The starting design is a nanobody that rests all three of its CDR loops on endonuclease V from Hydrogenimonas. All structures and binding effects described here are computed, not measured in a laboratory.

Target: MIFALDVCYRGGEAFSAAVGFSSFEARSPRIEYTDRSDIACNYIPGEFYRRELPAVVHLIERYRLEPELLIVDGYVTLDENGRAGFGYALYEYFEQRVPVIGVAKSRFGKISSLHELYRGGSRRPLYITAAGIEIEEAKEAIGKMHGPYRIPDILRYVDRLSRYECGEGKSLPPEKGGNQVT

Starting nanobody: QVQLVESGGGLVQPGGSLRLSCAASGFTISLYGMGWFRQDPGKEREFVAALSISGGSTAYADSVKGRFTISRDNAKNTLYLQMNNPKPEDTAVYYCARDIYVVASTSPSDVDYWGQGTQVTVSS

Co-folded model of the target and the binder:
């Protein structure tokens, strides 16, 4: 199963969400998970993954997730020299057995246009990075995901799910509630 | 147009080896669960081997474990079945299959595209 992950932070706590789906063309997730944990470390500039990784690992271990591929909000690699982002730390957590695709909404540093993916007629790209899968394959995977806008519908849903758990007041999409949707 | 074209079938002696190939076109092989099935005349297609998109998750029918190996070459968009130490019971038409899911199942009902098949005959 593919899992898309997102985390929302509020009041020294992390609220993580995972949604599972069986095909890149899926219209909606088959299953969803939410988790709540304390932020394990202080934010350090330039170390974007220090609070994300503990929160996501806590969710993965709580529910014993066995992903075939992971999609994260952010970067796997931060530059052409392979400087590690959150997605790479997650790739190492799985001992390089699970491909990770990073989908970032904003440019970080001097990332090349190779990583740019345009969707839904948007003039702003998504920034795609990957480990355990080639960048062109990762871009194809994200490009074929369901939705008429820049951000795929499932990735919008997992963002909303984490923010709802965080208490940010967004309504969930019209999906089945609980720990499994179809 | 999605197509799966098998090759490399033929006659093999027991204890020999044979490598089946499946050239995929119209889709990227690494984004789908892939598998091999086989069929004897008058029987349903039988699961042989499966490979998930991660490339590290494999499944085999008990009858072929330790003898057959599924693999892929993403640069060539090609799936393989290495058949070592084949037995007369392995005589069948072998089919390349694309699963509707990223983890290939052992069920033919989850296959959305089939190849035309390649005959493997293991002499007795």
């Amino acid at each position: 199963m593919i899992f898309a992950l997102d985390v929302c932070y509020r009041g020294g706590e992390a609220f993580s969400a995972a949604v599972g789906f069986s095909s890149f063309e899926a219209r909606s997730p088959r299953i969803e998970y939410t988790d709540r944990s304390d932020i394990a470390c202080n934010y350090i500039p330039g170390e974007f993954y220090r609070r994300e990784l503990p929160a996501v690992v806590h969710l993965i271990e709580r529910y014993r997730l066995e992903p075939e591929l992971l999609i994260v909000d952010g970067y796997v690699t931060l530059d052409e020299n392979g400087r590690a982002g959150f997605g790479y730390a997650l790739y190492e957590y799985f001992e390089q057995r699970v491909p990770v695709i990073g989908v970032a909404k904003s440019r970080f540093g001097k990332i090349s246009s190779l990583h740019e993916l345009y969707r839904g007629g948007s003039r702003r790209p998504l920034y795609i990075t990957a480990a355990g899968i080639e960048i062109e394959e990762a871009k194809e995977a994200i490009g074929k995901m369901h939705g008429p806008y820049r951000i795929p519908d499932i990735l919008r849903y997992v963002d909303r799910l984490s923010r709802y758990e965080c208490g940010e007041g967004k309504s969930l999409p019209p999906e089945k509630g609980g720990n499994q949707v179809t | 147009q999605v197509q799966l074209v098998e090759s490399g079938g033929g006659l093999v002696q027991p204890g020999g080896s044979l490598r089946l190939s499946c050239a995929a076109s119209g889709f990227t092989i690494s984004l789908y669960g892939m598998g091999w099935f086989r069929q004897d005349p008058g029987k349903e297609r039988e699961f042989v081997a499966a490979l998930s998109i991660s490339g590290g998750s494999t499944a085999y029918a008990d009858s072929v474990k330790g003898r057959f190996t599924i693999s892929r070459d993403n640069a060539k968009n090609t799936l393989y079945l290495q058949m070592n130490n084949p037995k007369p019971e392995d005589t069948a038409v072998y089919y390349c299959a694309r699963d509707i899911y990223v983890v290939a199942s052992t069920s033919p009902s989850d296959v959305d595209y089939w190849g035309q098949g390649t005959q493997v005959t293991v002499s007795s």

Numbering is sequential along each chain and follows no antibody scheme. CDR1 lies against a target helix bearing Glu137, Glu140, Ala141 and Lys144. CDR2 meets the target's Glu68 and Leu69, while CDR3 reaches its Ile2 and Ser22. All three loops touch the target's Phe24.

The first trial is Leu31Asn in CDR1, where the leucine packs against the target's Phe24, Glu140 and Ala141. The predicted effect is strongly negative, and no reliable pose emerges. A polar amide is probably a poor replacement for hydrocarbon beside an aromatic ring and a methyl group.

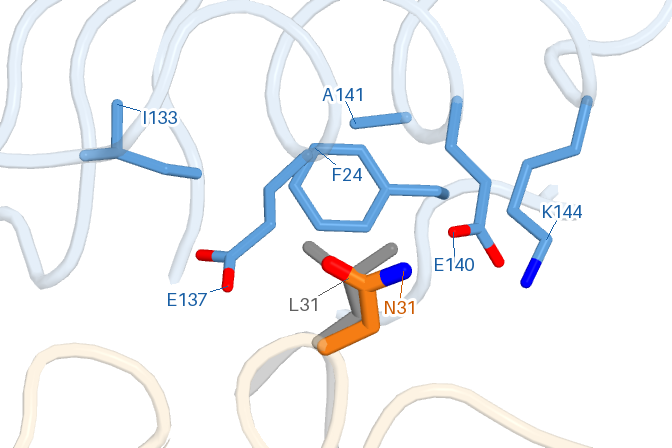
Leu31Asn laid onto the starting pose, with the old side chain gray, the new one orange, and target residues including Phe24, Glu140 and Ala141 blue. Dashes in these pictures mark polar contacts in a single prediction; the text follows the consensus of the predictions, so the two can differ.

Ser30Gly/Leu31Phe changes the same leucine along with its neighbor, a serine that hydrogen-bonds to the target's Glu137. This variant is far less likely to bind, by the model, which cannot place it with confidence. Glycine may loosen the loop and phenylalanine may crowd the interface, but this trial cannot separate the two.

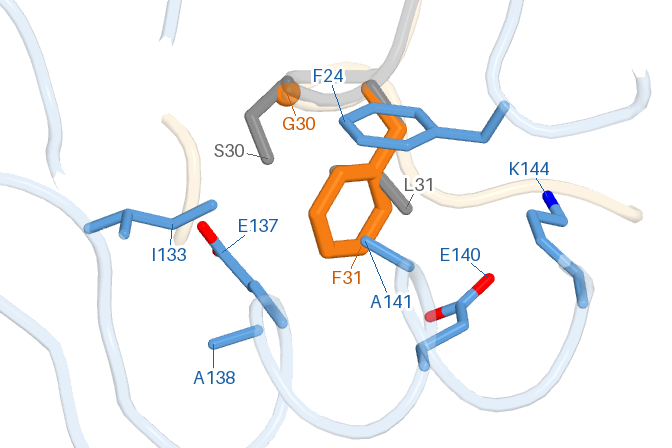
Ser30Gly/Leu31Phe laid onto the starting pose near the target's Phe24, Glu137, Glu140 and Ala141.

Leu31Phe alone keeps the serine and replaces only the leucine lying against the target's Phe24 and helix. It is expected to reduce affinity sharply, again without a dependable pose. Phenylalanine is thus enough to do the damage. Since both an amide and a larger ring fare badly, the site seems to need leucine's shape as well as its hydrophobicity.

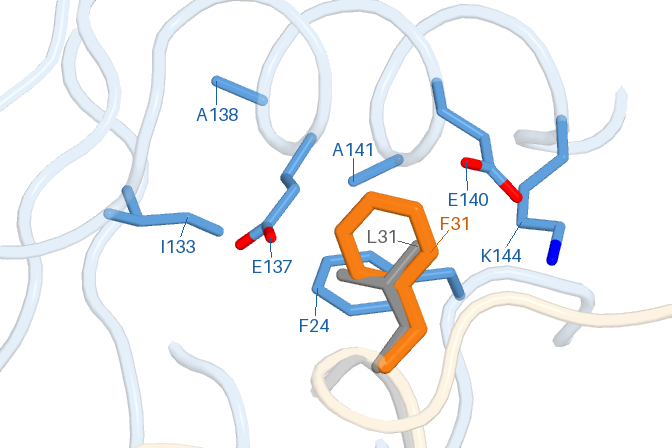
Leu31Phe laid onto the starting pose beside the target's Phe24, Glu140 and Ala141.

Tyr32Glu/Ser52Asn replaces a CDR1 tyrosine that hydrogen-bonds to the target's Glu25 and Lys144, and a CDR2 serine that grazes its Glu68. The predicted effect is heavily negative, leaving the pose uncertain. A new carboxylate might be repelled by Glu25, although either substitution could be responsible.

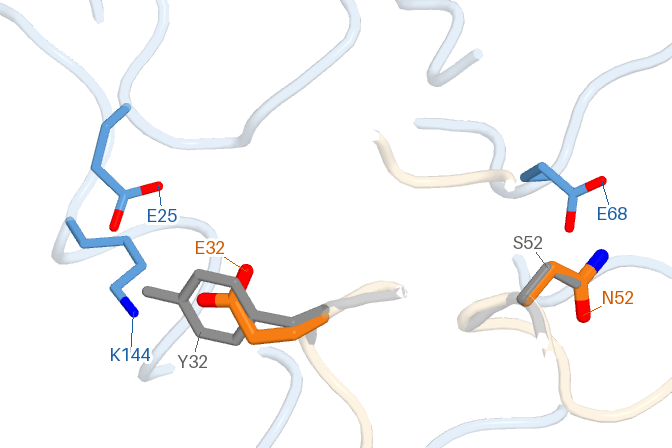
Tyr32Glu/Ser52Asn laid onto the starting pose with the target's Glu25, Glu68 and Lys144.

Val103Tyr alters a CDR3 valine that packs against the target's Glu68. The variant is more likely to bind, by the model, and replaces the starting design as the current lead. The tyrosine only brushes the target's Met1, Ser22 and Arg30. Its longer reach may help, but such light contacts do not clearly explain the gain.

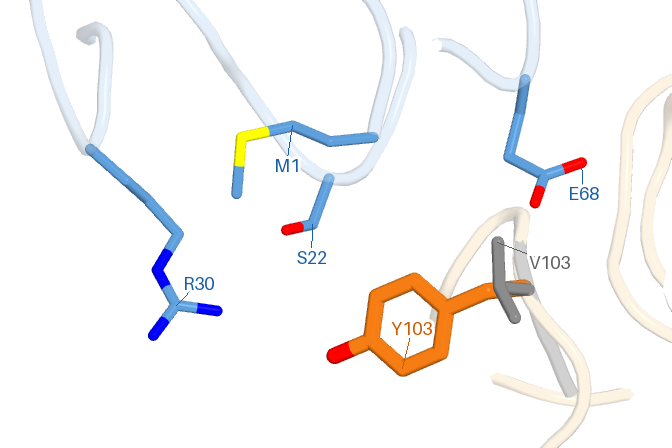
Val103Tyr with the target's Met1, Ser22, Arg30 and Glu68.

Thr106Ser removes a methyl group from a CDR3 residue with no lasting target contact. The predicted effect is neutral, so the current lead stands. The serine also stays clear of the target, and the binder's Val102 loses its packing against the target's Phe24 at no evident cost.

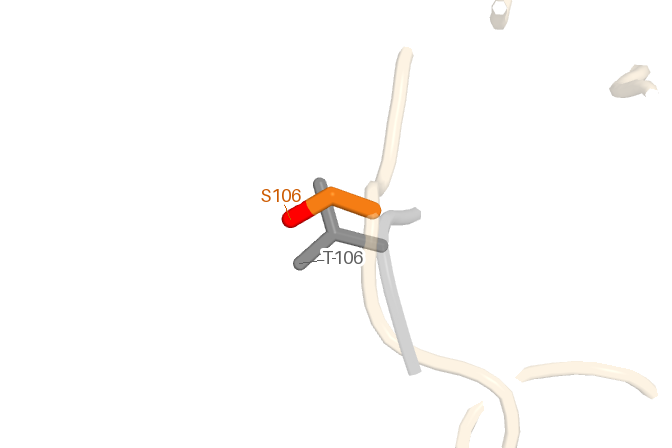
Thr106Ser, with no target residue close enough to draw.

Thr28His changes a CDR1 threonine that packs on the target's Glu137 and hydrogen-bonds to its Glu140. Expected affinity stays about the same, and the substitution is not kept. Histidine preserves both interactions, suggesting that either polar side chain can serve these glutamates. Here too, the binder's Val102 loses contact with the target's Phe24.

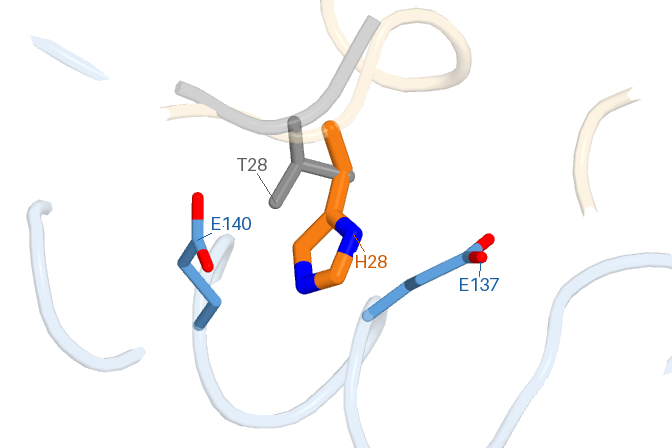
Thr28His beside the target's Glu137 and Glu140.

Ile53Val shortens a CDR2 side chain that packs against the target's Phe24, Glu68 and Leu69. By the model, the variant is much less likely to bind. Valine no longer reaches Phe24 and only skims the other two. The missing carbon probably leaves a gap in a closely fitted nonpolar contact.

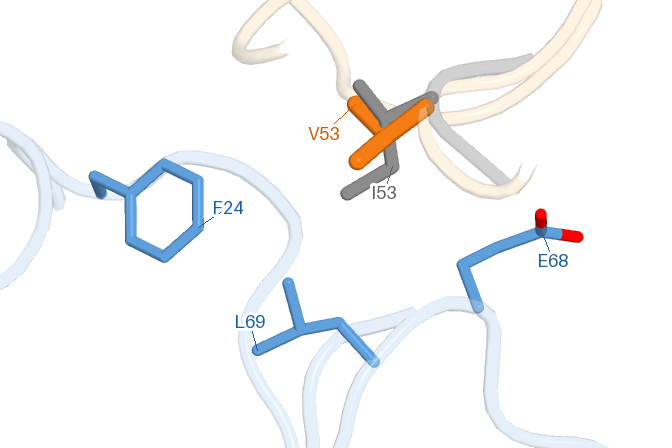
Ile53Val facing the target's Phe24, Glu68 and Leu69.

Ser52Met replaces a CDR2 serine that, in the current lead, hydrogen-bonds to the target's Glu68. A steep fall in affinity is predicted, and no convincing pose is found. Methionine cannot donate that bond and may be too long for the space. The earlier variant with asparagine here also fared badly, which fits a need for small size without proving it.

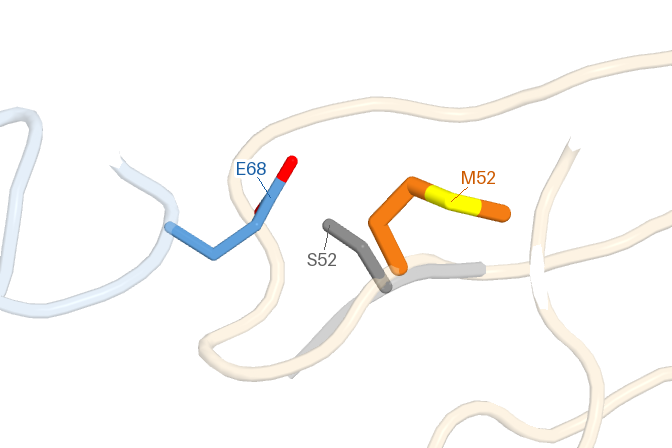
Ser52Met laid onto the current lead's pose beside the target's Glu68.

Tyr32Ile removes the CDR1 tyrosine's hydrogen bonds to the target's Glu25 and Lys144. The predicted effect is strongly negative, with no settled binding arrangement. Tyrosine's ring holds out a hydroxyl that can both donate and accept, a likely match for this acid and base. Neither isoleucine nor the earlier glutamate offers that combination.

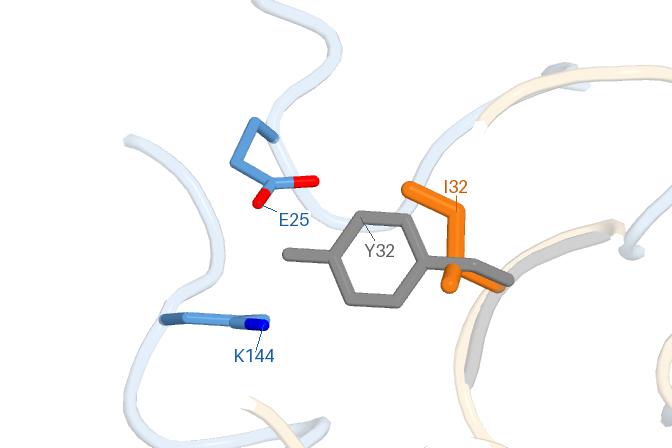
Tyr32Ile laid onto the current lead's pose near the target's Glu25 and Lys144.

Asp99Asn neutralizes a CDR3 residue that has no steady contact with the target. It is expected to enhance affinity and joins Val103Tyr in the current lead. The asparagine makes no steady contact either, so any explanation is indirect. Shedding a negative charge may ease the approach to a glutamate-rich surface, or alter how the loop sits.

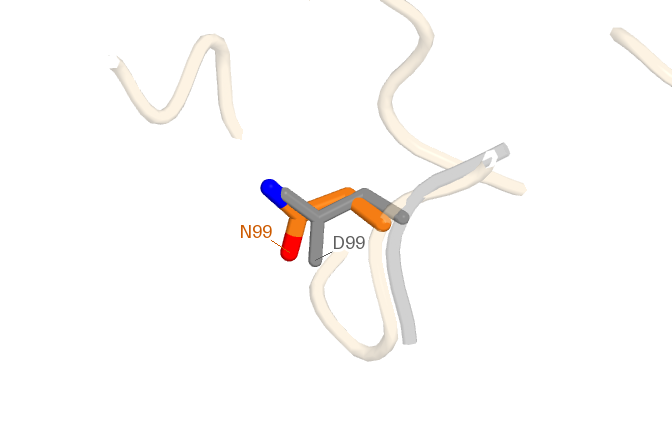
Asp99Asn, with no target residue near enough to show.

Thr106Ser is tried again, now alongside Asp99Asn, with the threonine still making no sustained target contact. This time the predicted effect is positive, and the substitution is carried forward. The serine remains out of contact, leaving the gain unexplained. The two outcomes may reflect an interplay within CDR3 or variation between predictions.

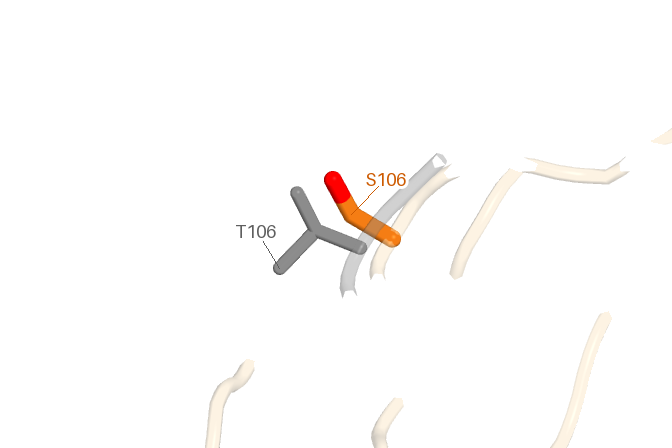
Thr106Ser in the design carrying Asp99Asn, with no target residue in drawing range.

Ser54His enlarges a CDR2 residue that hydrogen-bonds to the target's Glu68 and packs on its Pro99. The variant is less likely to bind, by the model, and is set aside. Histidine keeps the proline contact but loses the hydrogen bond, perhaps because its ring cannot point a donor toward the carboxylate.

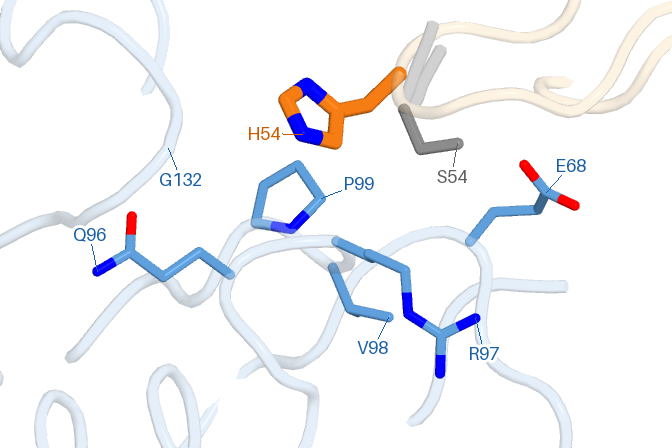
Ser54His among the target's Glu68, Arg97 and Pro99.

Val102Ser changes a CDR3 valine that, in the current lead, packs against the target's Met1, Ile2, Ser22, Phe24 and Glu68 and forms a backbone-to-backbone hydrogen bond with Ser22. It is expected to reduce affinity greatly. Serine keeps that bond and adds hydrogen bonds to Glu68 and the Ser22 backbone, but packs only on Ile2. Meanwhile, the binder's Ser52 and Ser54 trade their hydrogen bonds to Glu68 for packing, and its Ile53 gains contact with Ile2. The new interactions apparently cannot repay the lost nonpolar burial and the disturbance to CDR2.

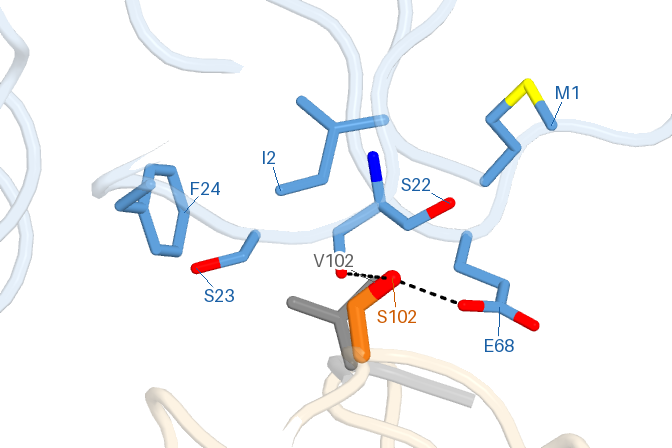
Val102Ser with the target's Met1, Ile2, Ser22, Phe24 and Glu68.

Ser30Ala/Ser54Asn replaces the CDR1 serine bonded to the target's Glu137 and the CDR2 serine that bonds to its Glu68 and touches its Pro99. The predicted effect is positive, and both substitutions enter the current lead. Alanine packs against Glu137 in place of hydrogen bonding, while the binder's Thr28 loses its packing there. Asparagine, unlike histidine, retains the Glu68 bond, and it packs on both Glu68 and Pro99. That fuller contact is a plausible benefit, though neither substitution can be credited alone.

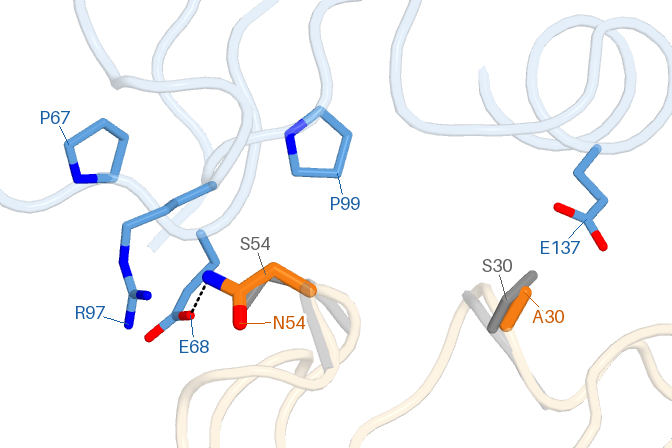
Ser30Ala/Ser54Asn with the target's Glu68, Pro99 and Glu137.

The best design overall carries Ser30Ala/Ser54Asn/Asp99Asn/Val103Tyr/Thr106Ser. By the model, it is far more likely to bind than the starting nanobody, and its interface is predicted with confidence.

Final nanobody: QVQLVESGGGLVQPGGSLRLSCAASGFTIALYGMGWFRQDPGKEREFVAALSINGGSTAYADSVKGRFTISRDNAKNTLYLQMNNPKPEDTAVYYCARNIYVYASSSPSDVDYWGQGTQVTVSS

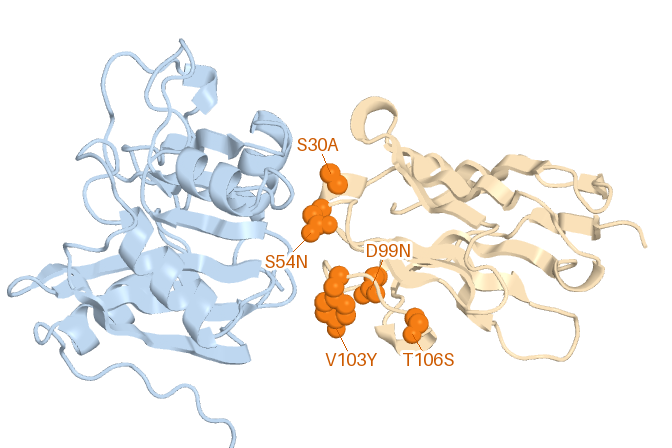
The final complex, with the target pale blue, the binder pale orange, and side chains that differ from the start as orange spheres.

Against this target, the predictions favor closely fitted aliphatic side chains around its Phe24, supplied by the binder's Leu31, Ile53 and Val102, the last also pairing its backbone with the target's Ser22. Around that core, they favor neutral hydrogen-bonding groups: the binder's Tyr32 for the target's Glu25 and Lys144, Ser52 and Asn54 for its Glu68, and threonine or histidine at binder position 28 for its Glu140. Alanine is accommodated at binder position 30, at least alongside Asn54.

In CDR3, the predictions also favor Tyr103, which packs on the target's Glu68 in the final design, and an uncharged Asn99, with less consistent support for Ser106. They argue against a polar or aromatic residue at binder position 31, loss of the tyrosine at 32, a long side chain at 52, a shorter one at 53, histidine at 54, and giving up nonpolar packing at 102 for extra hydrogen bonds.